# Designing a nanobody against a Klebsiella pneumoniae YncE family protein

Target, a YncE family protein (possibly a single domain of it): YHLRFSPDMKWLVTAANRLNHVDFYRWDGKDLTLAKRVSTGKTPSHLWIDSQSRTVYSTMQDSDELVAVDMATQQIKWRIKTGPMPA

Starting nanobody: QVQLVESGGGLVQAGGSLRLSCAASGIISSIINMGWYRQAPGKERELVAGILLEIGYTYYADSVKGRFTISRDNAKNTVYLQMNSLKPEDTAVYYCAAQLDSNVEKNYWGQGTQVTVSS

The predicted pose of the binder on its target:
């Protein structure tokens, strides 16, 4: 499982790989509060957050996808195939 | 509009190496992903390697893992494919591809560059 704070320190994002969710916890300096659970694809594993705290990227190991989630709306922006399937 | 120009293809003996380049021009700020596909005679075009430009995440077809490396330049408008330990089955036309944030299901394609690996 992977965890990452956004660079602006407002969010903790988690990859719940057995539950196929990426979760957003709001950080206020003392407490974490679950704000959003985003259904993604199978087995979210790695997380990246861009340096401007705008986008979360996660790999979906069991569905061969890379998913981008908008930090502000906490909705999927796009997903792309990373596996061997033709376009 | 985005234009992609490949270079670096050629004829090489098995076990050899080639380095492909793909330069993107046009509205390059919208490109989220670039990659390489290949098509051998009588086969469908298949993914070889890709890179998510913002974060540098790379991914590969199983058949090329450990032999091929995709990379990008600092300006994020050129990608490279270093192809080592080449085999005759790597013979194909190699196409550069880009996906834009406005429509990730559409690939923009280069014209392709031939790679031929002789035994």
């Amino acid at each position: 499982y992977h965890l990452r704070f956004s660079p602006d320190m407002k969010w903790l994002v988690t990859a719940a790989n057995r539950l196929n969710h990426v979760d957003f916890y709001r950080w206020d300096g003392k407490d974490l509060t679950l704000a959003k659970r985003v259904s993604t694809g199978k087995t979210p594993s790695h997380l990246w957050i861009d340096s401007q705290s705008r986008t979360v990227y996660s790999t979906m190991q069991d569905s061969d996808e890379l998913v981008a989630v908008d930090m502000a709306t906490q909705q999927i922006k796009w997903r792309i195939k990373t596996g061997p399937m033709p376009a | 509009q985005v234009q992609l120009v490949e270079s670096g293809g050629g004829l090489v003996q098995a076990g050899g190496s080639l380095r492909l380049s793909c330069a993107a021009s046009g509205i390059i700020s919208s490109i989220i992903n670039m990659g390489w596909y290949r098509q051998a005679p009588g086969k469908e075009r298949e993914l070889v390697a890709g890179i998510l430009l913002e974060i540098g995440y790379t991914y590969y077809a199983d058949s090329v893992k450990g032999r091929f490396t995709i990379s990008r330049d600092n300006a994020k408008n050129t990608v490279y494919l270093q192809m080592n330990s080449l085999k005759p089955e790597d013979t194909a036309v190699y196409y550069c591809a880009a996906q834009l944030d406005s429509n990730v299901e559409k690939n923009y394609w280069g014209q392709g560059t031939q790679v031929t690996v002789s035994s």

The site is mostly β-strand. The target's W48, Y57, L66, W78 and I80 offer aromatic and aliphatic surface, alongside polar T59 and basic K77, R79 and K81. Its loops contribute D50, T82, G83 and M85.

In the starting nanobody, CDR1 residues I32 and N33 meet target W78 and I80 respectively, and V104 in CDR3 touches both. CDR2 covers the area from target W48 to T82. Numbering is sequential along each chain and follows no antibody scheme.

All structures and outcomes here are computed: each effect is judged by how a structure prediction model rates the interface, and nothing is measured in the lab. Each design mutates the parent sequence, meaning the best nanobody so far.

## Design 1: L52→R / Y57→A

Predicted affinity falls with L52→R / Y57→A. In the parent sequence, L52 lies against target Y57, L66 and W78, while the nanobody's own Y57 rests on target W48 and T59. The mutant cannot be placed reliably. Adding charge to a hydrophobic patch and removing a ring could each be responsible.

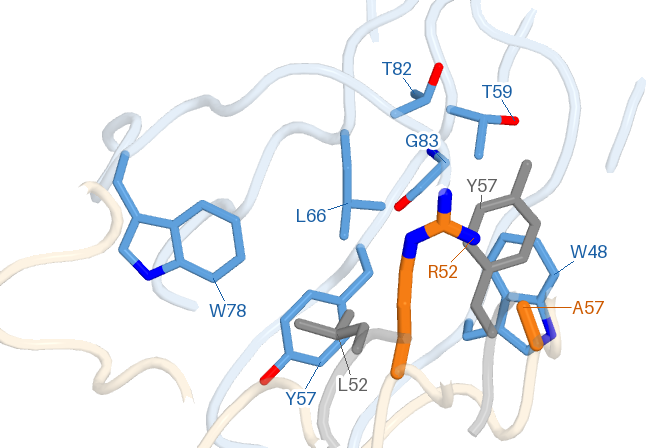
L52→R / Y57→A near target W48, L66 and W78, with old side chains gray, new ones orange and target residues blue. Only one of the repeated predictions is pictured each time, with dashes for its possible hydrogen bonds; only those that persist from model to model count as bonds in the text.

## Design 2: Y59→F

Y59→F alone lowers predicted affinity. This CDR2 tyrosine sits against target loop residue T82. Phenylalanine lacks only the hydroxyl, yet the binding mode becomes uncertain, suggesting that the hydroxyl matters although no specific partner for it is evident.

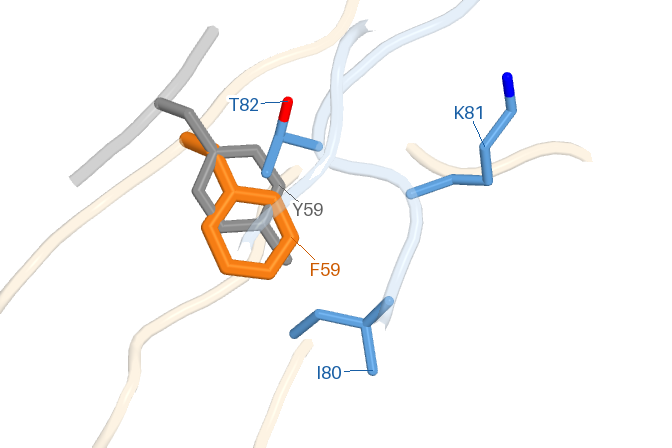
Y59→F beside target I80, K81 and T82.

## Design 3: E54→K / Y59→H

With E54→K / Y59→H, predicted affinity drops. Nanobody E54 lies near the likewise negative target D50, so lysine could in principle relieve repulsion, while histidine offers target T82 a smaller ring. No dependable complex emerges, and the two effects cannot be separated.

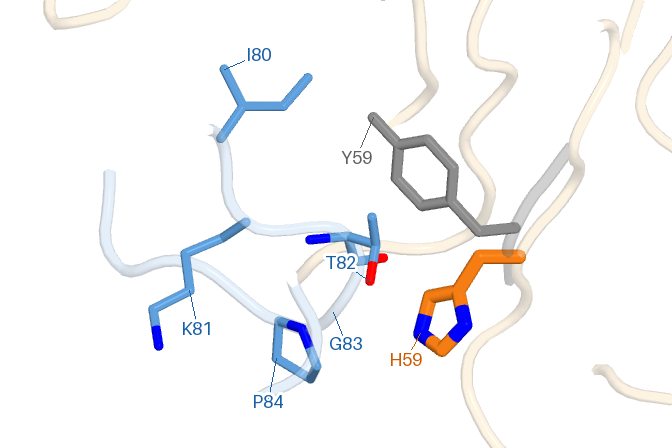
Y59→H beside target residues I80 through P84.

## Design 4: Y57→F / V104→W

The pair Y57→F / V104→W reduces predicted affinity. The ring facing target W48 and T59 loses its hydroxyl, and a bulky indole replaces the valine on target W78 and I80. Crowding is plausible, but the modelled arrangement is too uncertain to show it.

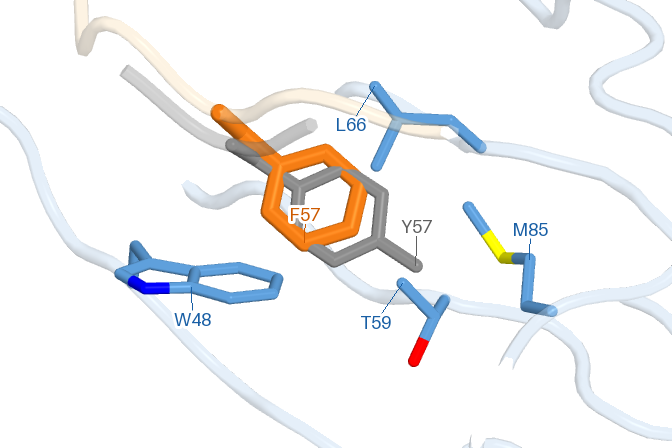
Y57→F among target W48, T59, L66 and M85.

## Design 5: I32→V / E54→R

Predicted affinity declines for I32→V / E54→R. Valine trims the side chain touching target W78, and arginine reverses the charge near target D50. The nanobody finds no convincing position. Both designs with a positive residue at 54 fare poorly, though each carries another mutation.

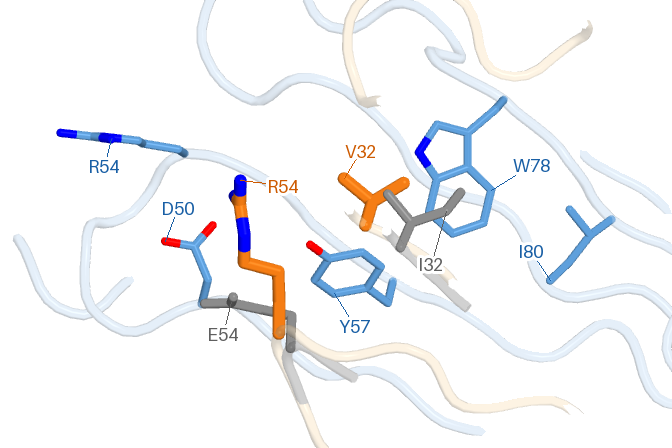
I32→V / E54→R with target D50, R54, Y57 and W78.

## Design 6: I32→V / D101→E

Predicted affinity rises with I32→V / D101→E. Nanobody V32 keeps the contact with target W78. In CDR3, D101 has no steady partner, whereas E101, one methylene longer, forms a salt bridge with target K77. Framework L47 also comes against target P84. The added reach is a likely explanation, although the mutations are not tested separately. Both enter the parent sequence.

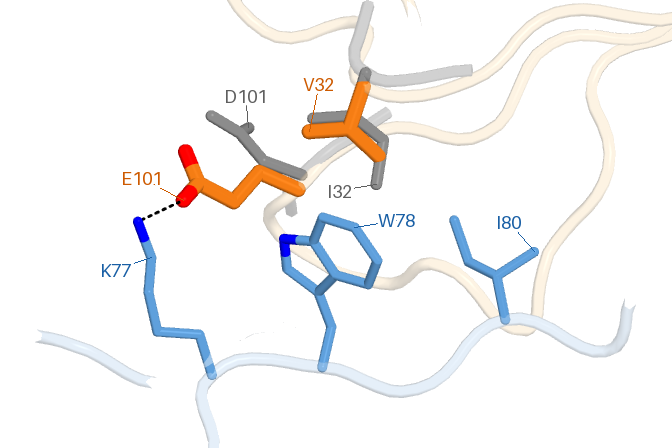
I32→V / D101→E with target K77, W78 and I80.

## Design 7: V104→T

V104→T raises predicted affinity. Threonine has nearly the shape of valine and still rests on target W78 and I80, but it adds a hydrogen bond to the backbone of target R79. A hydroxyl in place of a methyl appears to satisfy a polar group on the strand without sacrificing packing. T104 is carried forward.

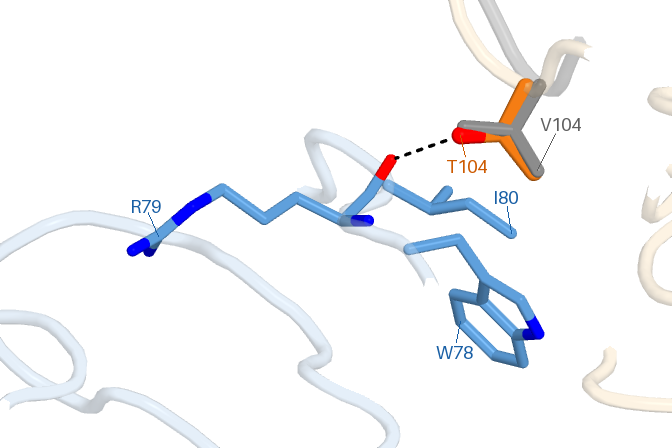
V104→T beside target W78, R79 and I80.

## Design 8: N33→A / L52→I

With N33→A / L52→I, predicted affinity goes up. Nanobody N33 leans on target I80, which A33 only grazes. I52 keeps leucine's contact with target L66 but exchanges target Y57 and W78 for I80, and nanobody Q99 now reaches I80 too. Hydrophobic I80 may prefer these neighbours to asparagine, though neither mutation can be credited alone. The parent sequence takes both.

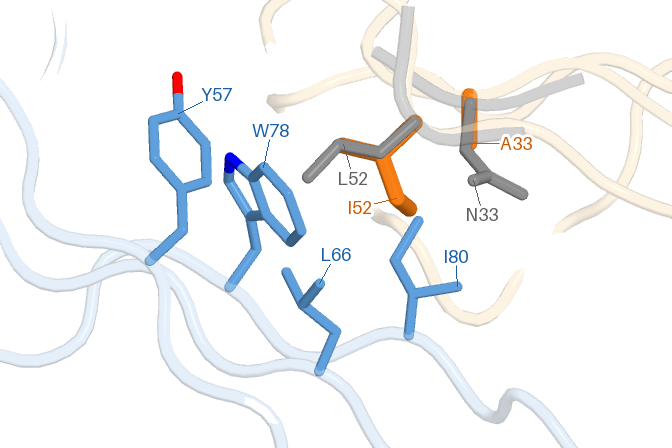
N33→A / L52→I with target Y57, L66, W78 and I80.

## Design 9: I52→M / Y57→H

Predicted affinity falls sharply with I52→M / Y57→H. Methionine retains target L66 and I80 and adds W78. Nanobody Y57 by now touches target W48, T59 and L66; histidine lets go of W48, and nanobody E54 loses its contact with target Y57. The smaller, more polar ring may be the problem, but methionine could contribute.

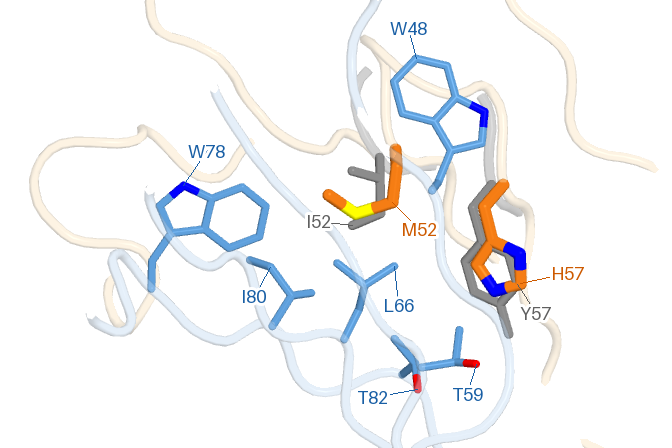
I52→M / Y57→H among target W48, T59, L66, W78 and I80.

## Design 10: I55→W / Y59→D

I55→W / Y59→D brings a large drop in predicted affinity. In the parent sequence, I55 fits against target W48 and Y57, and Y59 against target T82. Tryptophan may be too large for the first spot and aspartate too short and charged for the second, but there is no trustworthy structure to check.

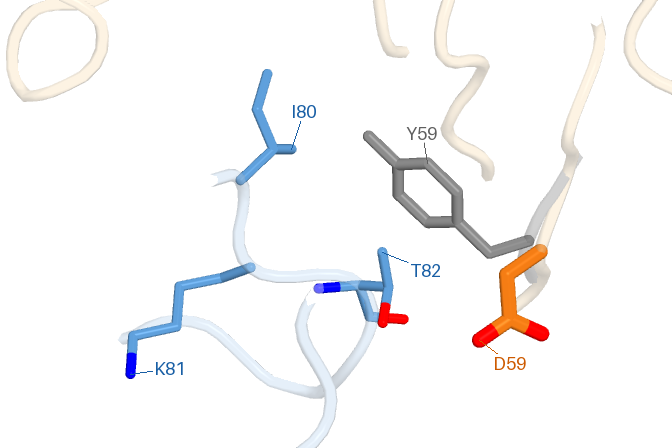
Y59→D near target I80, K81 and T82, with the variant overlaid on the parent's pose.

## Design 11: V32→I / E101→L

For V32→I / E101→L, predicted affinity is much lower. Leucine gives up the salt bridge to target K77 and settles on target W78. Nanobody I32 touches target I80 as well as W78, and I52 shifts from target L66 to W78. The new hydrophobic contacts apparently cannot replace the charge pair.

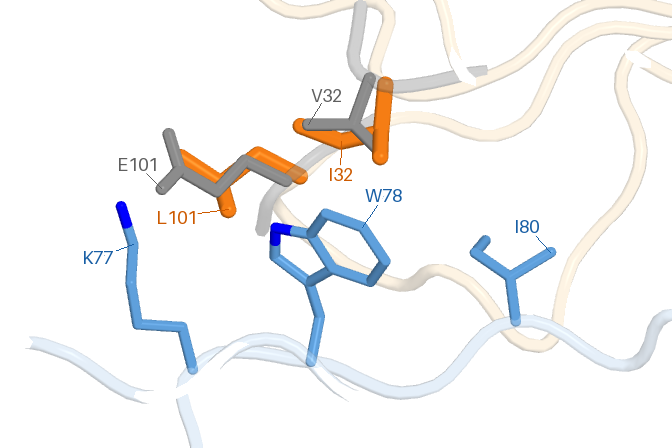
V32→I / E101→L with target K77, W78 and I80.

## Design 12: I55→K / T104→E

Predicted affinity plunges with I55→K / T104→E, and no reliable complex is modelled. Lysine brings charge to the aromatic target residues W48 and Y57. Glutamate brings it to target W78 and I80, replacing the threonine that bonds to the R79 backbone. Partly burying either charge is probably costly.

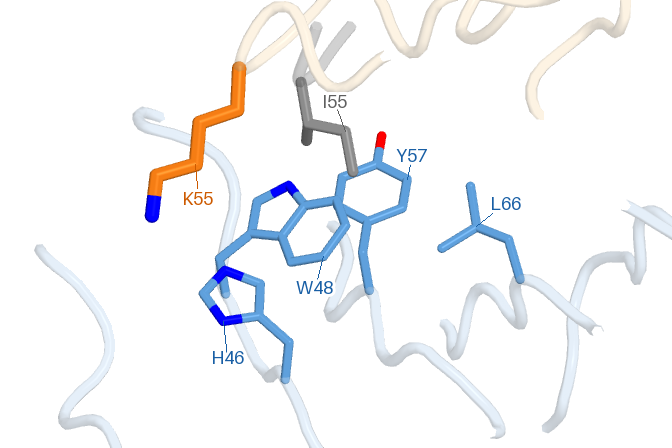
I55→K among target H46, W48, Y57 and L66.

## Design 13: T104→N

T104→N lowers predicted affinity. Asparagine still contacts target W78 and I80, but the hydrogen bond to the R79 backbone disappears. Polarity alone seems insufficient: the donor probably has to sit where threonine holds its hydroxyl.

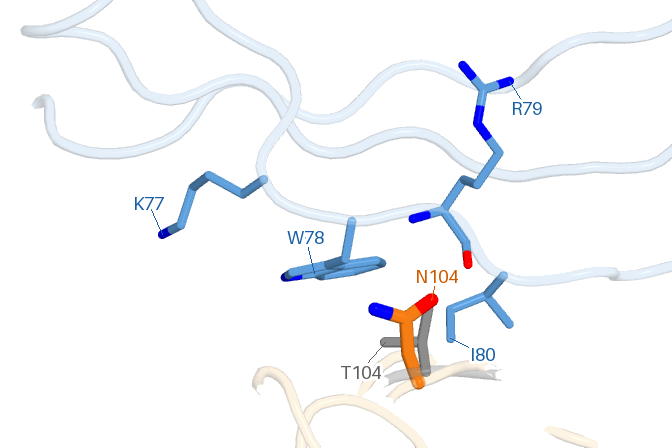
T104→N beside target K77, W78, R79 and I80.

## Design 14: V32→I / T104→V

V32→I / T104→V restores two starting residues, and predicted affinity falls. Both positions keep their packing, but the bond to the target R79 backbone is gone, and nanobody Q99 leaves target I80. This agrees with design 7, while the effect of position 32 stays unresolved.

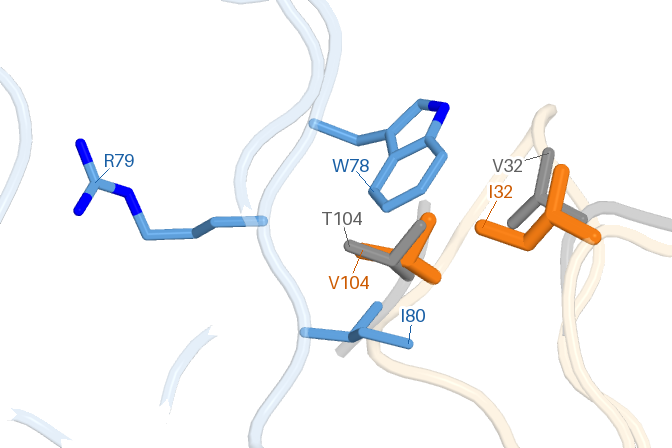
V32→I / T104→V with target W78, R79 and I80.

## Design 15: Y59→K

A steep fall in predicted affinity follows Y59→K. Lysine still touches target T82, as nanobody Y57 now does, while nanobody I52 loses target L66. A flexible, charged chain seems a poor substitute for tyrosine's flat ring.

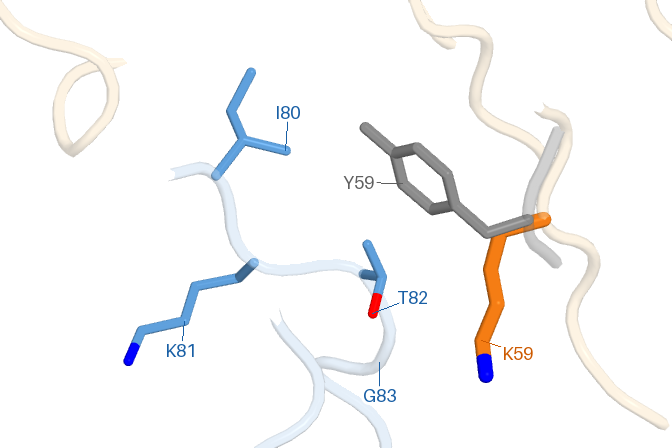
Y59→K beside target I80, K81, T82 and G83.

## Design 16: Y57→I

Predicted affinity decreases with Y57→I. Isoleucine keeps target W48 and L66 but trades target T59 for target Y57. Other nanobody residues adjust: I52 moves from target I80 to Y57 and W78, E54 leaves target Y57, and L47 meets target T82. The nanobody's tyrosine may therefore help set how CDR2 lies across the strands.

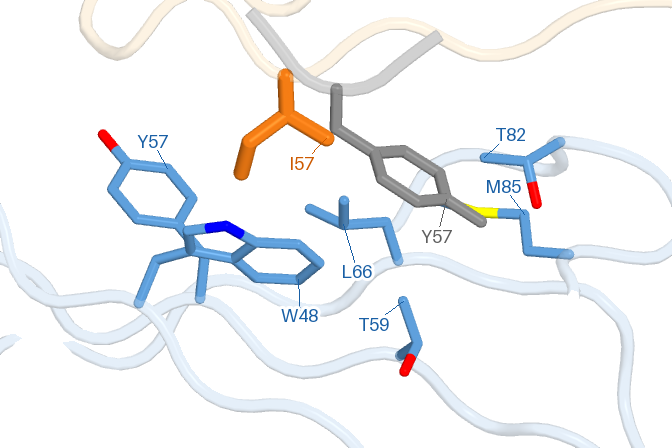
Y57→I among target W48, Y57, T59 and L66.

## Design 17: Y59→E

Y59→E cuts predicted affinity heavily. As with lysine, the contact with target T82 survives while nanobody I52 comes off target L66. Opposite charges behave alike, pointing to the loss of tyrosine itself. Since phenylalanine also falls short, both ring and hydroxyl probably matter.

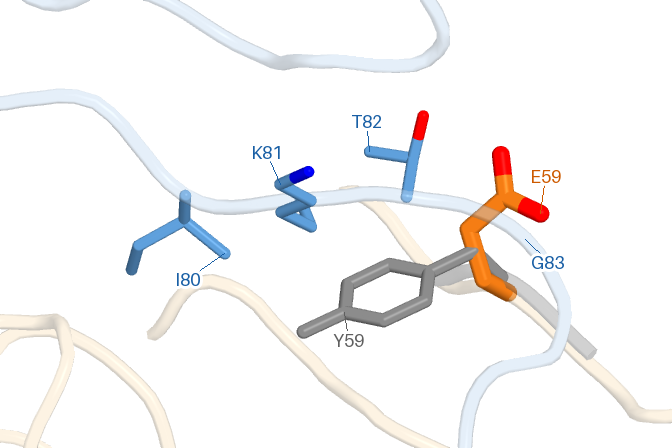
Y59→E beside target I80, K81, T82 and G83.

## Design 18: V32→Q / I55→S

With V32→Q / I55→S, predicted affinity falls a long way. Polar side chains replace the valine on target W78 and the isoleucine on target W48 and Y57. The placement is unreliable, so lost hydrophobic packing is only an inference.

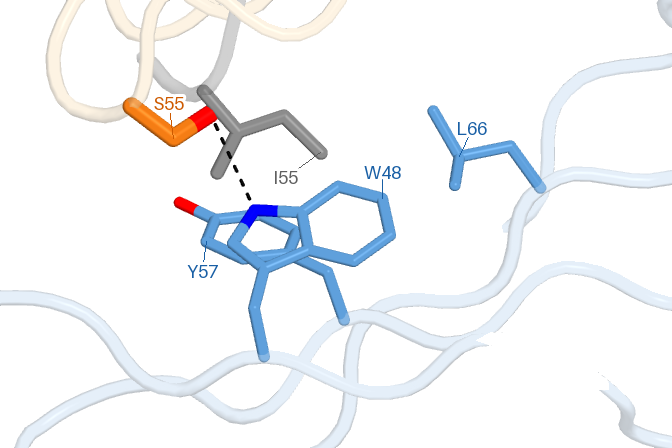
I55→S near target W48, Y57 and L66.

## The final sequence and what the target wants

Design 8 is the best overall. It carries I32→V / N33→A / L52→I / D101→E / V104→T, with a confidently modelled interface and predicted affinity far above that of the start.

Final nanobody: QVQLVESGGGLVQAGGSLRLSCAASGIISSIVAMGWYRQAPGKERELVAGIILEIGYTYYADSVKGRFTISRDNAKNTVYLQMNSLKPEDTAVYYCAAQLESNTEKNYWGQGTQVTVSS

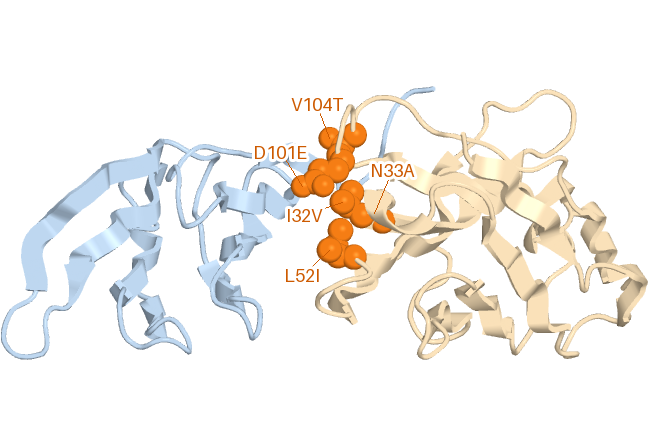
The final complex, with the target pale blue, the nanobody pale orange and side chains that differ from the start as orange spheres.

The predictions favor compact aliphatic side chains on the target's hydrophobic strands: nanobody V32 on target W78, I52 on target L66 and I80, and I55 on target W48 and Y57, with a small alanine at 33. Evidence for these comes only from paired mutations. Tyrosine is favored at nanobody position 57, across target W48, T59 and L66, and at 59, against target T82.

In CDR3, the predictions favor well-placed polar groups: a glutamate at 101 that reaches target K77, and a threonine at 104 that packs while hydrogen bonding to the target R79 backbone. They argue against replacing either tyrosine, giving up those polar interactions for hydrophobic contact, or putting charged or much bulkier side chains on the hydrophobic surface.